# Side-chain changes in a minibinder against GldH

An arginine on a loop of GldH, a gliding motility lipoprotein from Bacteroidota, offers a binder both a positive charge and a long aliphatic stem. It borders a site that runs from a patch of hydrophobic residues to a lysine-rich loop. All structures and binding effects described here were predicted by a model, and none was measured.

Target sequence: MIGKKEKNMQNKLAVIFLIFSMSCNPDILYIDYNSIAGAWHKDSVQNFNFELNKNEKTRYSSFINLRINEDYIFNNIFLIVTIKDSINIVTIDTIEHKLADKYGNFLGRKRINIVDNSLLHEENISLDNKKKYFVSIEHAMRAINKVGGLELLEGVVDVGFKIEIAK

Starting binder, 65 residues: MKKYKIDYDDELYILELGKEYENAELVDIFKDENGDEIFVIKLKNPKGKERYLFMHRSRIKEVEE

This is the structural model for those sequences.
């Protein structure tokens, strides 16, 4: 009795493992999130830091992870991403990403009460595995019918940064 | 009256500033701190949901009248 159940359990585990091993599973080297209390103020810089291992040279891709809710009223987002090492600014990029289709449906992965977006920042970049890097992320959204930036961006729940191994 | 050609999400919009269309309205054009024009388009779905799209002038073409 027990042997039959354990053999069936072993077969179920093998099938589950095979299914997971067939999934695309990117090699994530760094991921972290800052929670936004209330609205994201234009001067509230989201900061991250990471080091890479000292192994062989590998190419990387970087992403801005953005979790939003239905208070977010725009179809797109503009972000300023700055990457520095201890000595120099490596890059400063203003990037634009589409977050909703023409019908207002959010394009990211929907979860309970939030939508999770992984927004490409840079693809196939080389980073020195011996350096520590510092990342700063700001929004660059504009107020409607006003000169200047939007002071408070509603509907952003979390801002994250992710580094993956690229091929 | 100037009309602007806007290509977004596989749809082409031809909009006049301040004129409401069934699925869209170009509600504002403003200049950023660099002097570049930014277009503010309100997009609507058939159920009345509205969101705002910001689009840089470089992606906009004028239609001659």
């Amino acid at each position: 009795m027990i042997g039959k159940k354990e053999k069936n359990m072993q077969n179920k585990l093998a099938v589950i493992f095979l299914i997971f091993s067939m999934s695309c599973n990117p090699d994530i080297l760094y991921i972290d999130y800052n929670s936004i209390a209330g609205a994201w103020h234009k001067d509230s810089v989201q900061n991250f830091n990471f080091e890479l291992n000292k192994n062989e040279k590998t190419r990387y891709s970087s992403f801005i992870n953005l979790r939003i809710n239905e208070d977010y009223i725009f179809n797109n987002i503009f972000l300023i991403v700055t990457i520095k090492d201890s000595i120099n600014i490596v890059t400063i990029d203003t990037i634009e990403h589409k977050l909703a289709d023409k019908y207002g449906n959010f394009l990211g992965r929907k979860r309970i009460n939030i939508v999770d977006n992984s927004l490409l920042h840079e693809e196939n970049i080389s980073l020195d595995n011996k350096k520590k890097y510092f990342v700063s992320i700001e929004h660059a959204m504009r107020a409607i019918n006003k000169v200047g930036g939007l002071e408070l961006l509603e509907g952003v729940v979390d801002v994250g940064f992710k580094i993956e191994i690229a091929k | 009256m100037k009309k602007y050609k806007i290509d977004y999400d596989d749809e082409l919009y031809i909009l006049e500033l301040g004129k409401e269309y069934e699925n869209a309205e170009l509600v504002d054009i403003f200049k950023d701190e660099n002097g570049d024009e930014i277009f503010v388009i309100k997009l609507k779905n058939p159920k009345g949901k509205e969101r705002y799209l910001f689009m840089h002038r470089s992606r906009i073409k004028e239609v001659e009248e």

In the starting complex, the binder's fifth strand paired with target residues I73 to N76. Binder R51 formed a salt bridge with target E70, while binder Y8, D9 and E11 gathered around target K102. Each mutant was made from the running best and compared with it.

## 1. I38V+H56Y

The double mutant I38V+H56Y was more likely to bind than the starting design, by the model. Neither original residue had held a lasting contact. V38, on the fourth strand, grazed target R142, while Y56, on the fifth, lay against target F78 and hydrogen-bonded to R142. Tyrosine's ring and hydroxyl plausibly suited these neighbors, although neither mutation was tested alone. Both were carried forward.

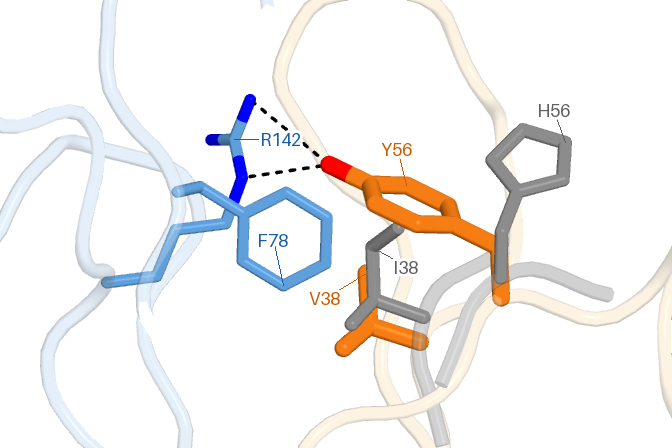
H56Y and I38V beside target F78 and R142, with old side chains gray, new ones orange and target residues blue. Each close-up shows one of several predicted models, with close polar atoms joined by dashes; the text goes by what most predictions agree on, which may be fewer bonds.

## 2. V40N+Y56L

V40N+Y56L was computed to be unfavorable. On the fourth strand, N40 still met target I144, but placed a polar amide where valine had matched a hydrocarbon surface. L56 retained contact with target F78 but could not hydrogen-bond to R142. Either change could have been responsible.

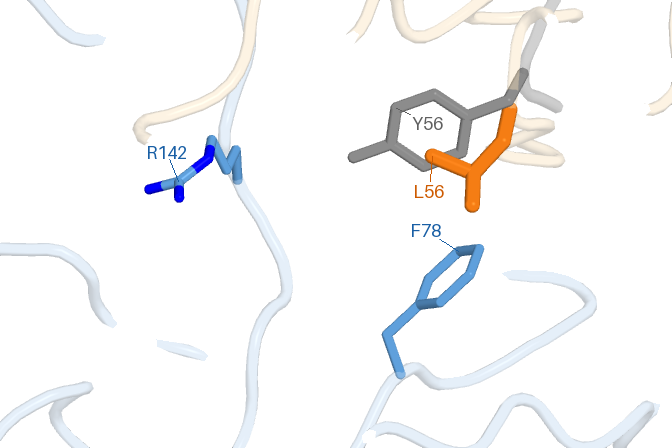
Y56L with target F78 and R142.

## 3. E11Y

Predicted binding was essentially unchanged by E11Y, which was not retained. This second-strand position lost its salt bridge to target K102, but the tyrosine still rested against that lysine. Binder D9 formed a replacement bridge to K102, which may have compensated.

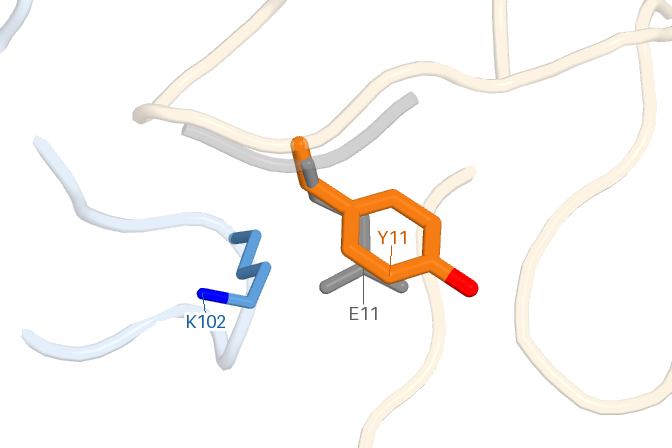
E11Y with target K102.

## 4. D10R+F54Y

By the model, D10R+F54Y was less likely to bind. Loop position 10 stayed clear of the target. On the fifth strand, Y54 gained target F78 and a hydrogen bond to the R142 backbone but left I144, and binder V40 and L53 also lost their packing. The hydroxyl may have disturbed this hydrophobic patch, though the charge reversal could also have mattered.

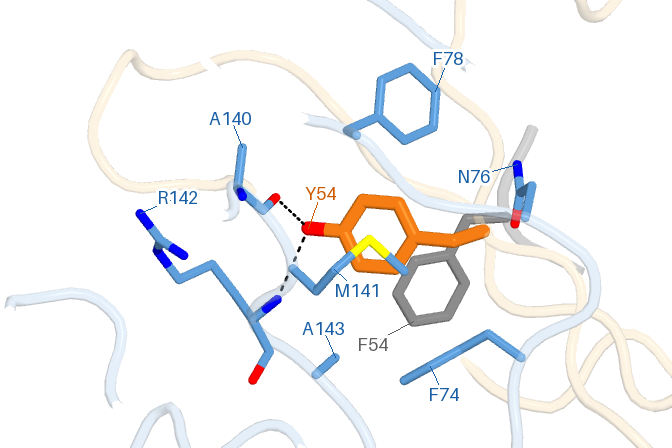
F54Y among target residues including F74, F78, M141 and R142.

## 5. D9G+Y13F

The computed effect of D9G+Y13F was strongly unfavorable. Loop residue D9 had formed a salt bridge with target K98 and a hydrogen bond to the K102 backbone; glycine kept neither, and binder Y8 lost its bond to the target A100 backbone. On the second strand, F13 lacked the tyrosine's glancing contact with K102. A loosened binder loop was a plausible cause, but the mutations were not separated.

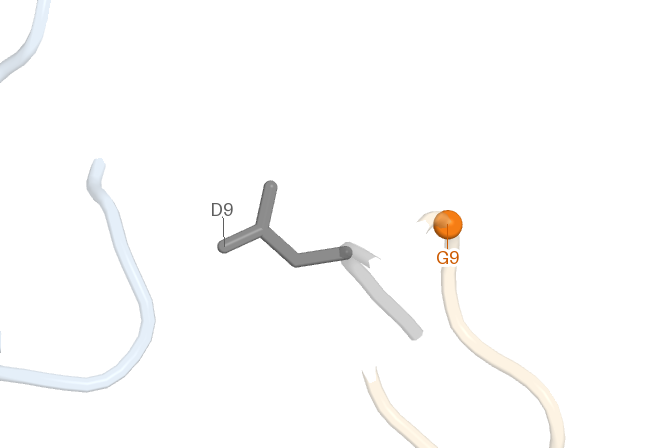
D9G, with the old binder laid onto the new pose and no target residue near enough to draw.

## 6. Y8W+E33S

Y8W+E33S made binding less likely in the model. First-strand Y8 had lain along target N75, K98 and K102, hydrogen-bonding to the A100 backbone. Tryptophan kept the packing and added N76 but lost that bond, a possible cost. In a loop, S33 gained a hydrogen bond to target R142, where glutamate had made no lasting contact in the running best.

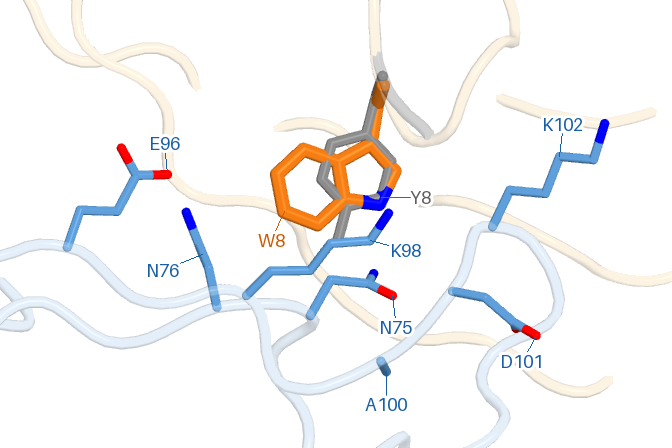
Y8W near target N75, N76, K98, A100 and K102.

## 7. E11L

The single mutation E11L was computed to be highly unfavorable. The model could not place this mutant reliably, so its contacts were unknown. Since tyrosine had been tolerated, losing the salt bridge to target K102 was an insufficient explanation. That lysine may prefer a polar or aromatic neighbor to a purely aliphatic one.

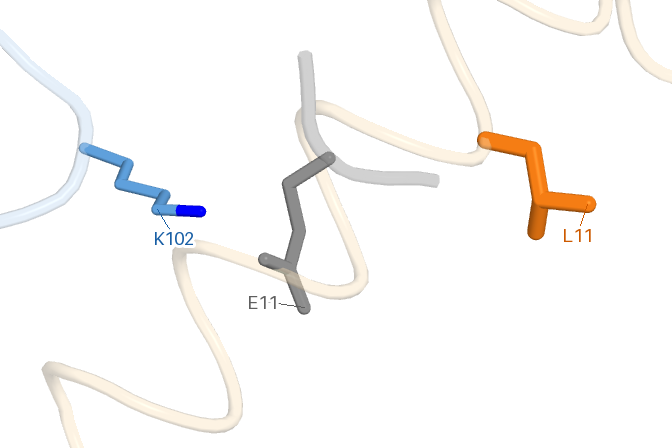
E11L beside target K102, with the mutant laid onto the earlier design's pose.

## 8. K49Q

K49Q yielded a mutant less likely to bind, by the model. The loop lysine had rested against target G104, whereas glutamine made no persistent contact, and binder Y52 lost touch with target I73. Lysine's reach or charge may have helped seat this edge of the interface.

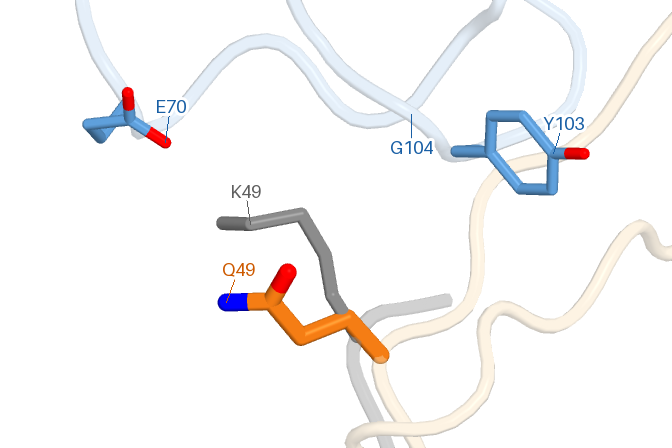
K49Q near target E70, Y103 and G104.

## 9. E33D

E33D was computed to be roughly neutral and was set aside. The shorter acid formed a salt bridge with target R142, but binder F54 lost contact with that arginine. One interaction may simply have been traded for another.

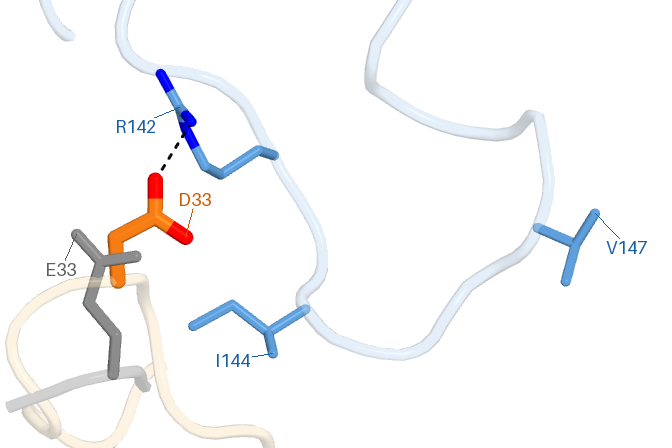
E33D near target R142, I144 and V147.

## 10. Y8R

For Y8R, the prediction was unfavorable. Arginine formed a salt bridge with target E96, abandoning the tyrosine's packing and its bond to the A100 backbone. Binder D9 also lost its hydrogen bond to the target K102 backbone. As with tryptophan, the result suggested that tyrosine's ring and hydroxyl together fitted this site.

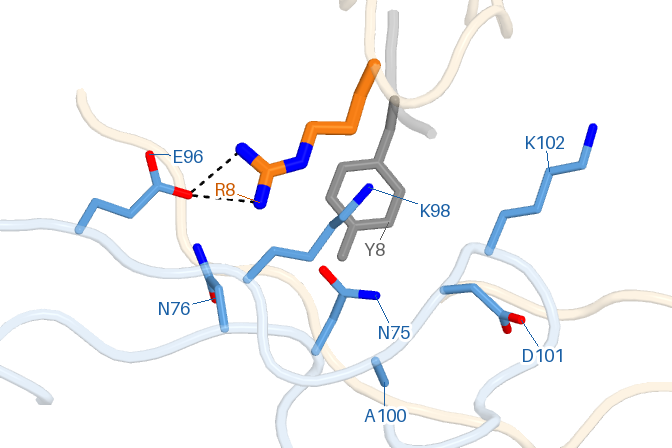
Y8R near target N75, E96, K98, A100 and K102.

## 11. Y52L

The Y52L mutant was less likely to bind, according to the model. This fifth-strand residue kept its backbone hydrogen bonds to target I73 and N75 and its packing with F74 and I144, but its side chain no longer covered I73. Leucine probably offered too little surface to span the patch.

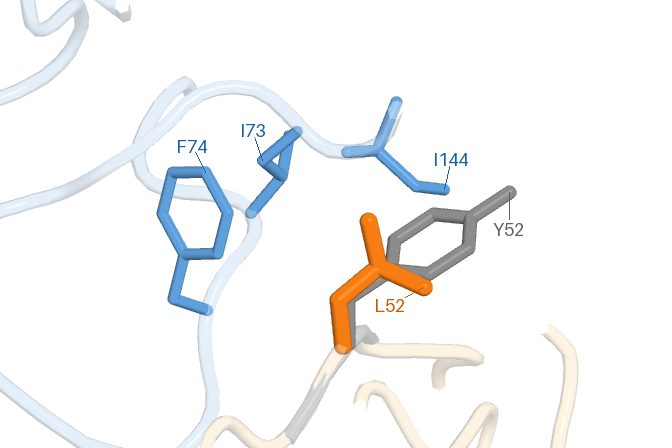
Y52L with target I73, F74 and I144.

## 12. L53V

At the next position, L53V was computed to be very unfavorable. Leucine had contacted target N75 and N76, while valine reached only N75, and binder D9 lost its packing against target K98. The shorter, β-branched side chain may have fitted poorly, although these modest changes did not fully explain so large an effect.

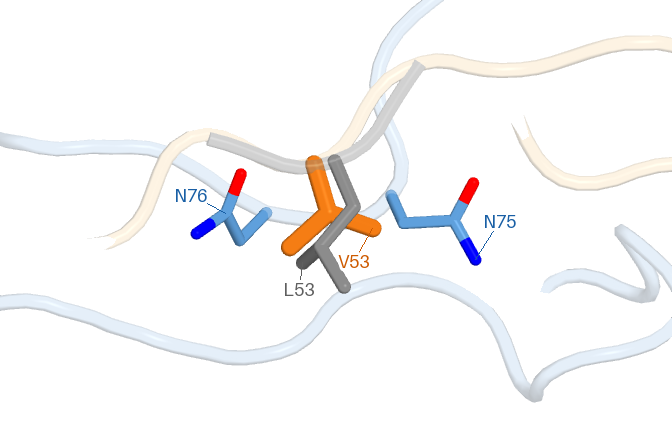
L53V with target N75 and N76.

## 13. D9K+F30N

D9K+F30N left the modelled likelihood of binding about the same and was not adopted. K9 exchanged the salt bridge with target K98 for one with E96, and binder Y8 also shifted toward E96. On the third strand, N30 left target R142 and hydrogen-bonded to N145, while binder K31 paired with the target I144 backbone. These new interactions may have offset the lost ones.

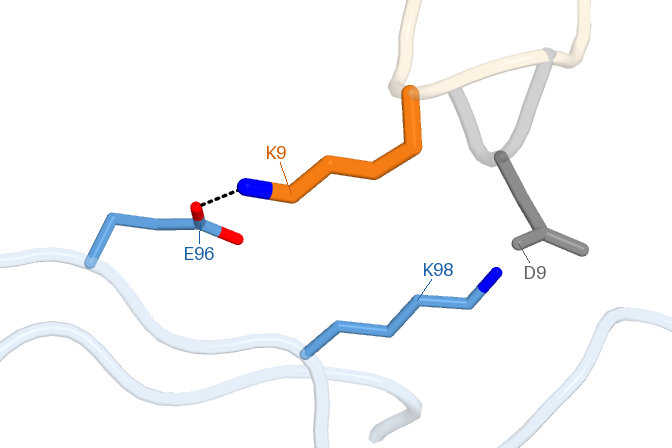
D9K with target E96 and K98, the old binder laid onto the new pose.

## 14. F54L

F54L was computed to be favorable and joined the running best. Leucine preserved the packing with target F74, M141 and I144 and the backbone hydrogen bond to N76. It lost R142 in this structure, while binder F30 gained target I144. A smaller nonpolar residue may have let the surfaces settle together. Binder K49 left target G104, suggesting that this contact alone did not explain the K49Q result.

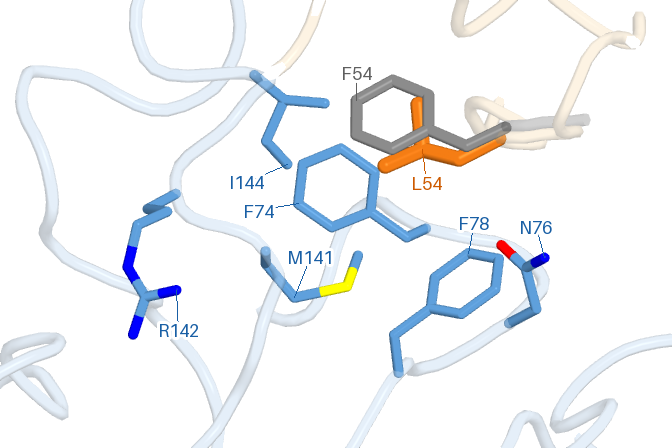
F54L among target F74, N76, F78, M141, R142 and I144.

## 15. Y52F

The model found little to distinguish Y52F from the running best, so tyrosine stayed. Phenylalanine maintained the strand pairing and the packing with target I73 and F74, losing only V147. Together with Y52L, this implied that the ring mattered more than the hydroxyl.

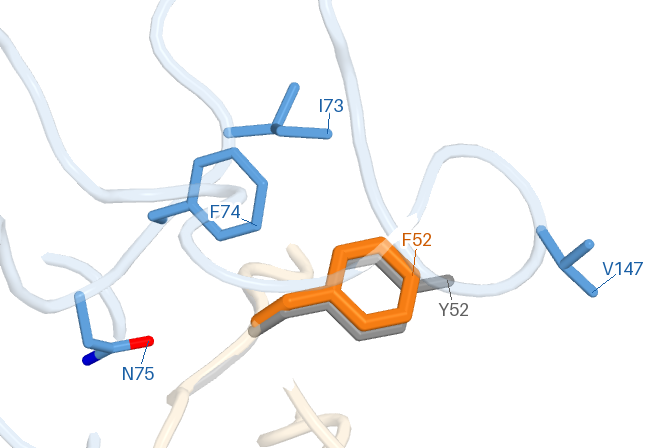
Y52F with target I73, F74, N75 and V147.

## 16. D9F+L43R

Binding was much less likely for D9F+L43R, by the model. F9 lay against target E96 and K98 without a salt bridge to either, and binder Y8 lost its hold on target N75, A100 and K102. On the fourth strand, R43 pressed against target K102, which leucine had only brushed. Both the missing charge at position 9 and the adjacent positive charges could have contributed.

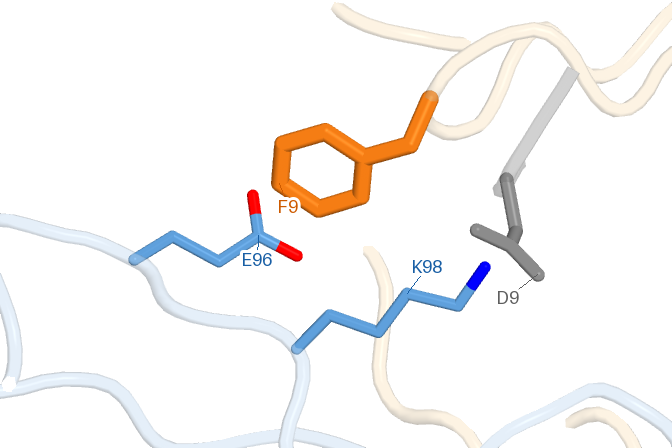
D9F with target E96 and K98, the old binder laid onto the new pose.

## 17. F30Y

F30Y made no appreciable computed difference and was not kept. Tyrosine stayed against target A143 but moved from I144 to R142, hydrogen-bonding to its backbone. The polar gain apparently only balanced the lost hydrophobic contact.

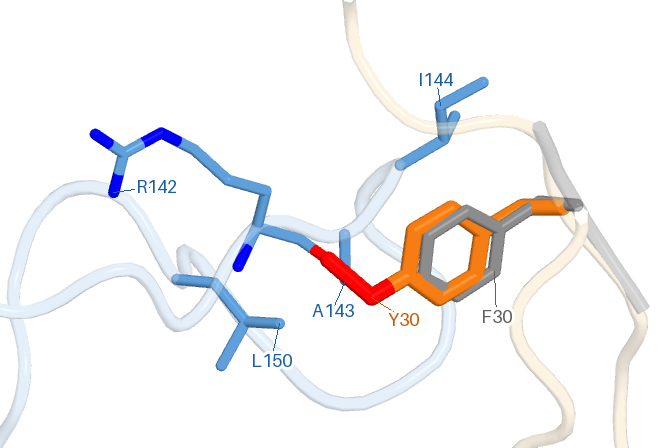
F30Y near target R142, A143, I144 and L150.

## 18. D28N

D28N was more likely to bind, by the model, and was retained. The third-strand aspartate had only skimmed target K146, whereas asparagine hydrogen-bonded to the I144 backbone. Unlike a carboxylate, its amide can donate to a backbone carbonyl. Binder F30 also left target A143 and spread across N145, K146 and V147, which probably helped.

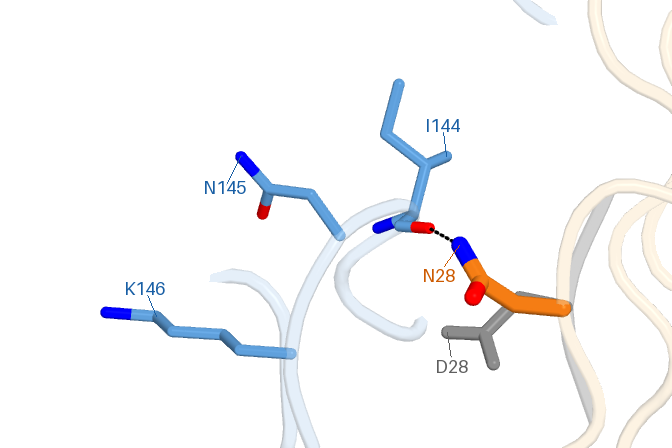
D28N with target I144, N145 and K146.

## The resulting design and what the target favors

The best design carried D28N+I38V+F54L+H56Y. It had a confidently predicted interface and was far more likely to bind than the starting design, by the model.

Final sequence: MKKYKIDYDDELYILELGKEYENAELVNIFKDENGDEVFVIKLKNPKGKERYLLMYRSRIKEVEE

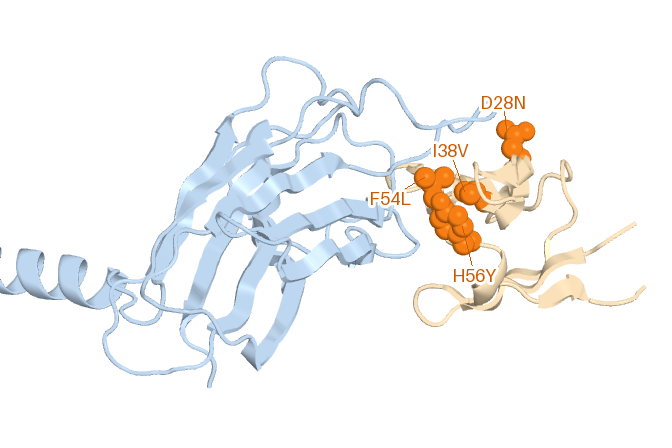
The final complex, with the target pale blue, the binder pale orange and side chains that differ from the start as orange spheres.

The predictions favored a binder strand paired with target I73 to N76, carrying an aromatic ring at position 52 and leucines at 53 and 54. Binder R51 and R59 formed salt bridges with target E70 and E96, though neither was varied. Along the target loop from R142 to V147, the model preferred asparagine to aspartate at binder position 28. V38, V40 and Y56, the last against target F78, were supported only by double mutants.

Around target K98 and K102, the predictions favored tyrosine at binder position 8, glutamate or tyrosine at 11 and, more tentatively, a charged residue at 9. They argued against leucine at 11 or 52, valine at 53, arginine at 8 and glutamine at 49. A new salt bridge or hydrogen bond that displaced existing contacts often brought no predicted gain.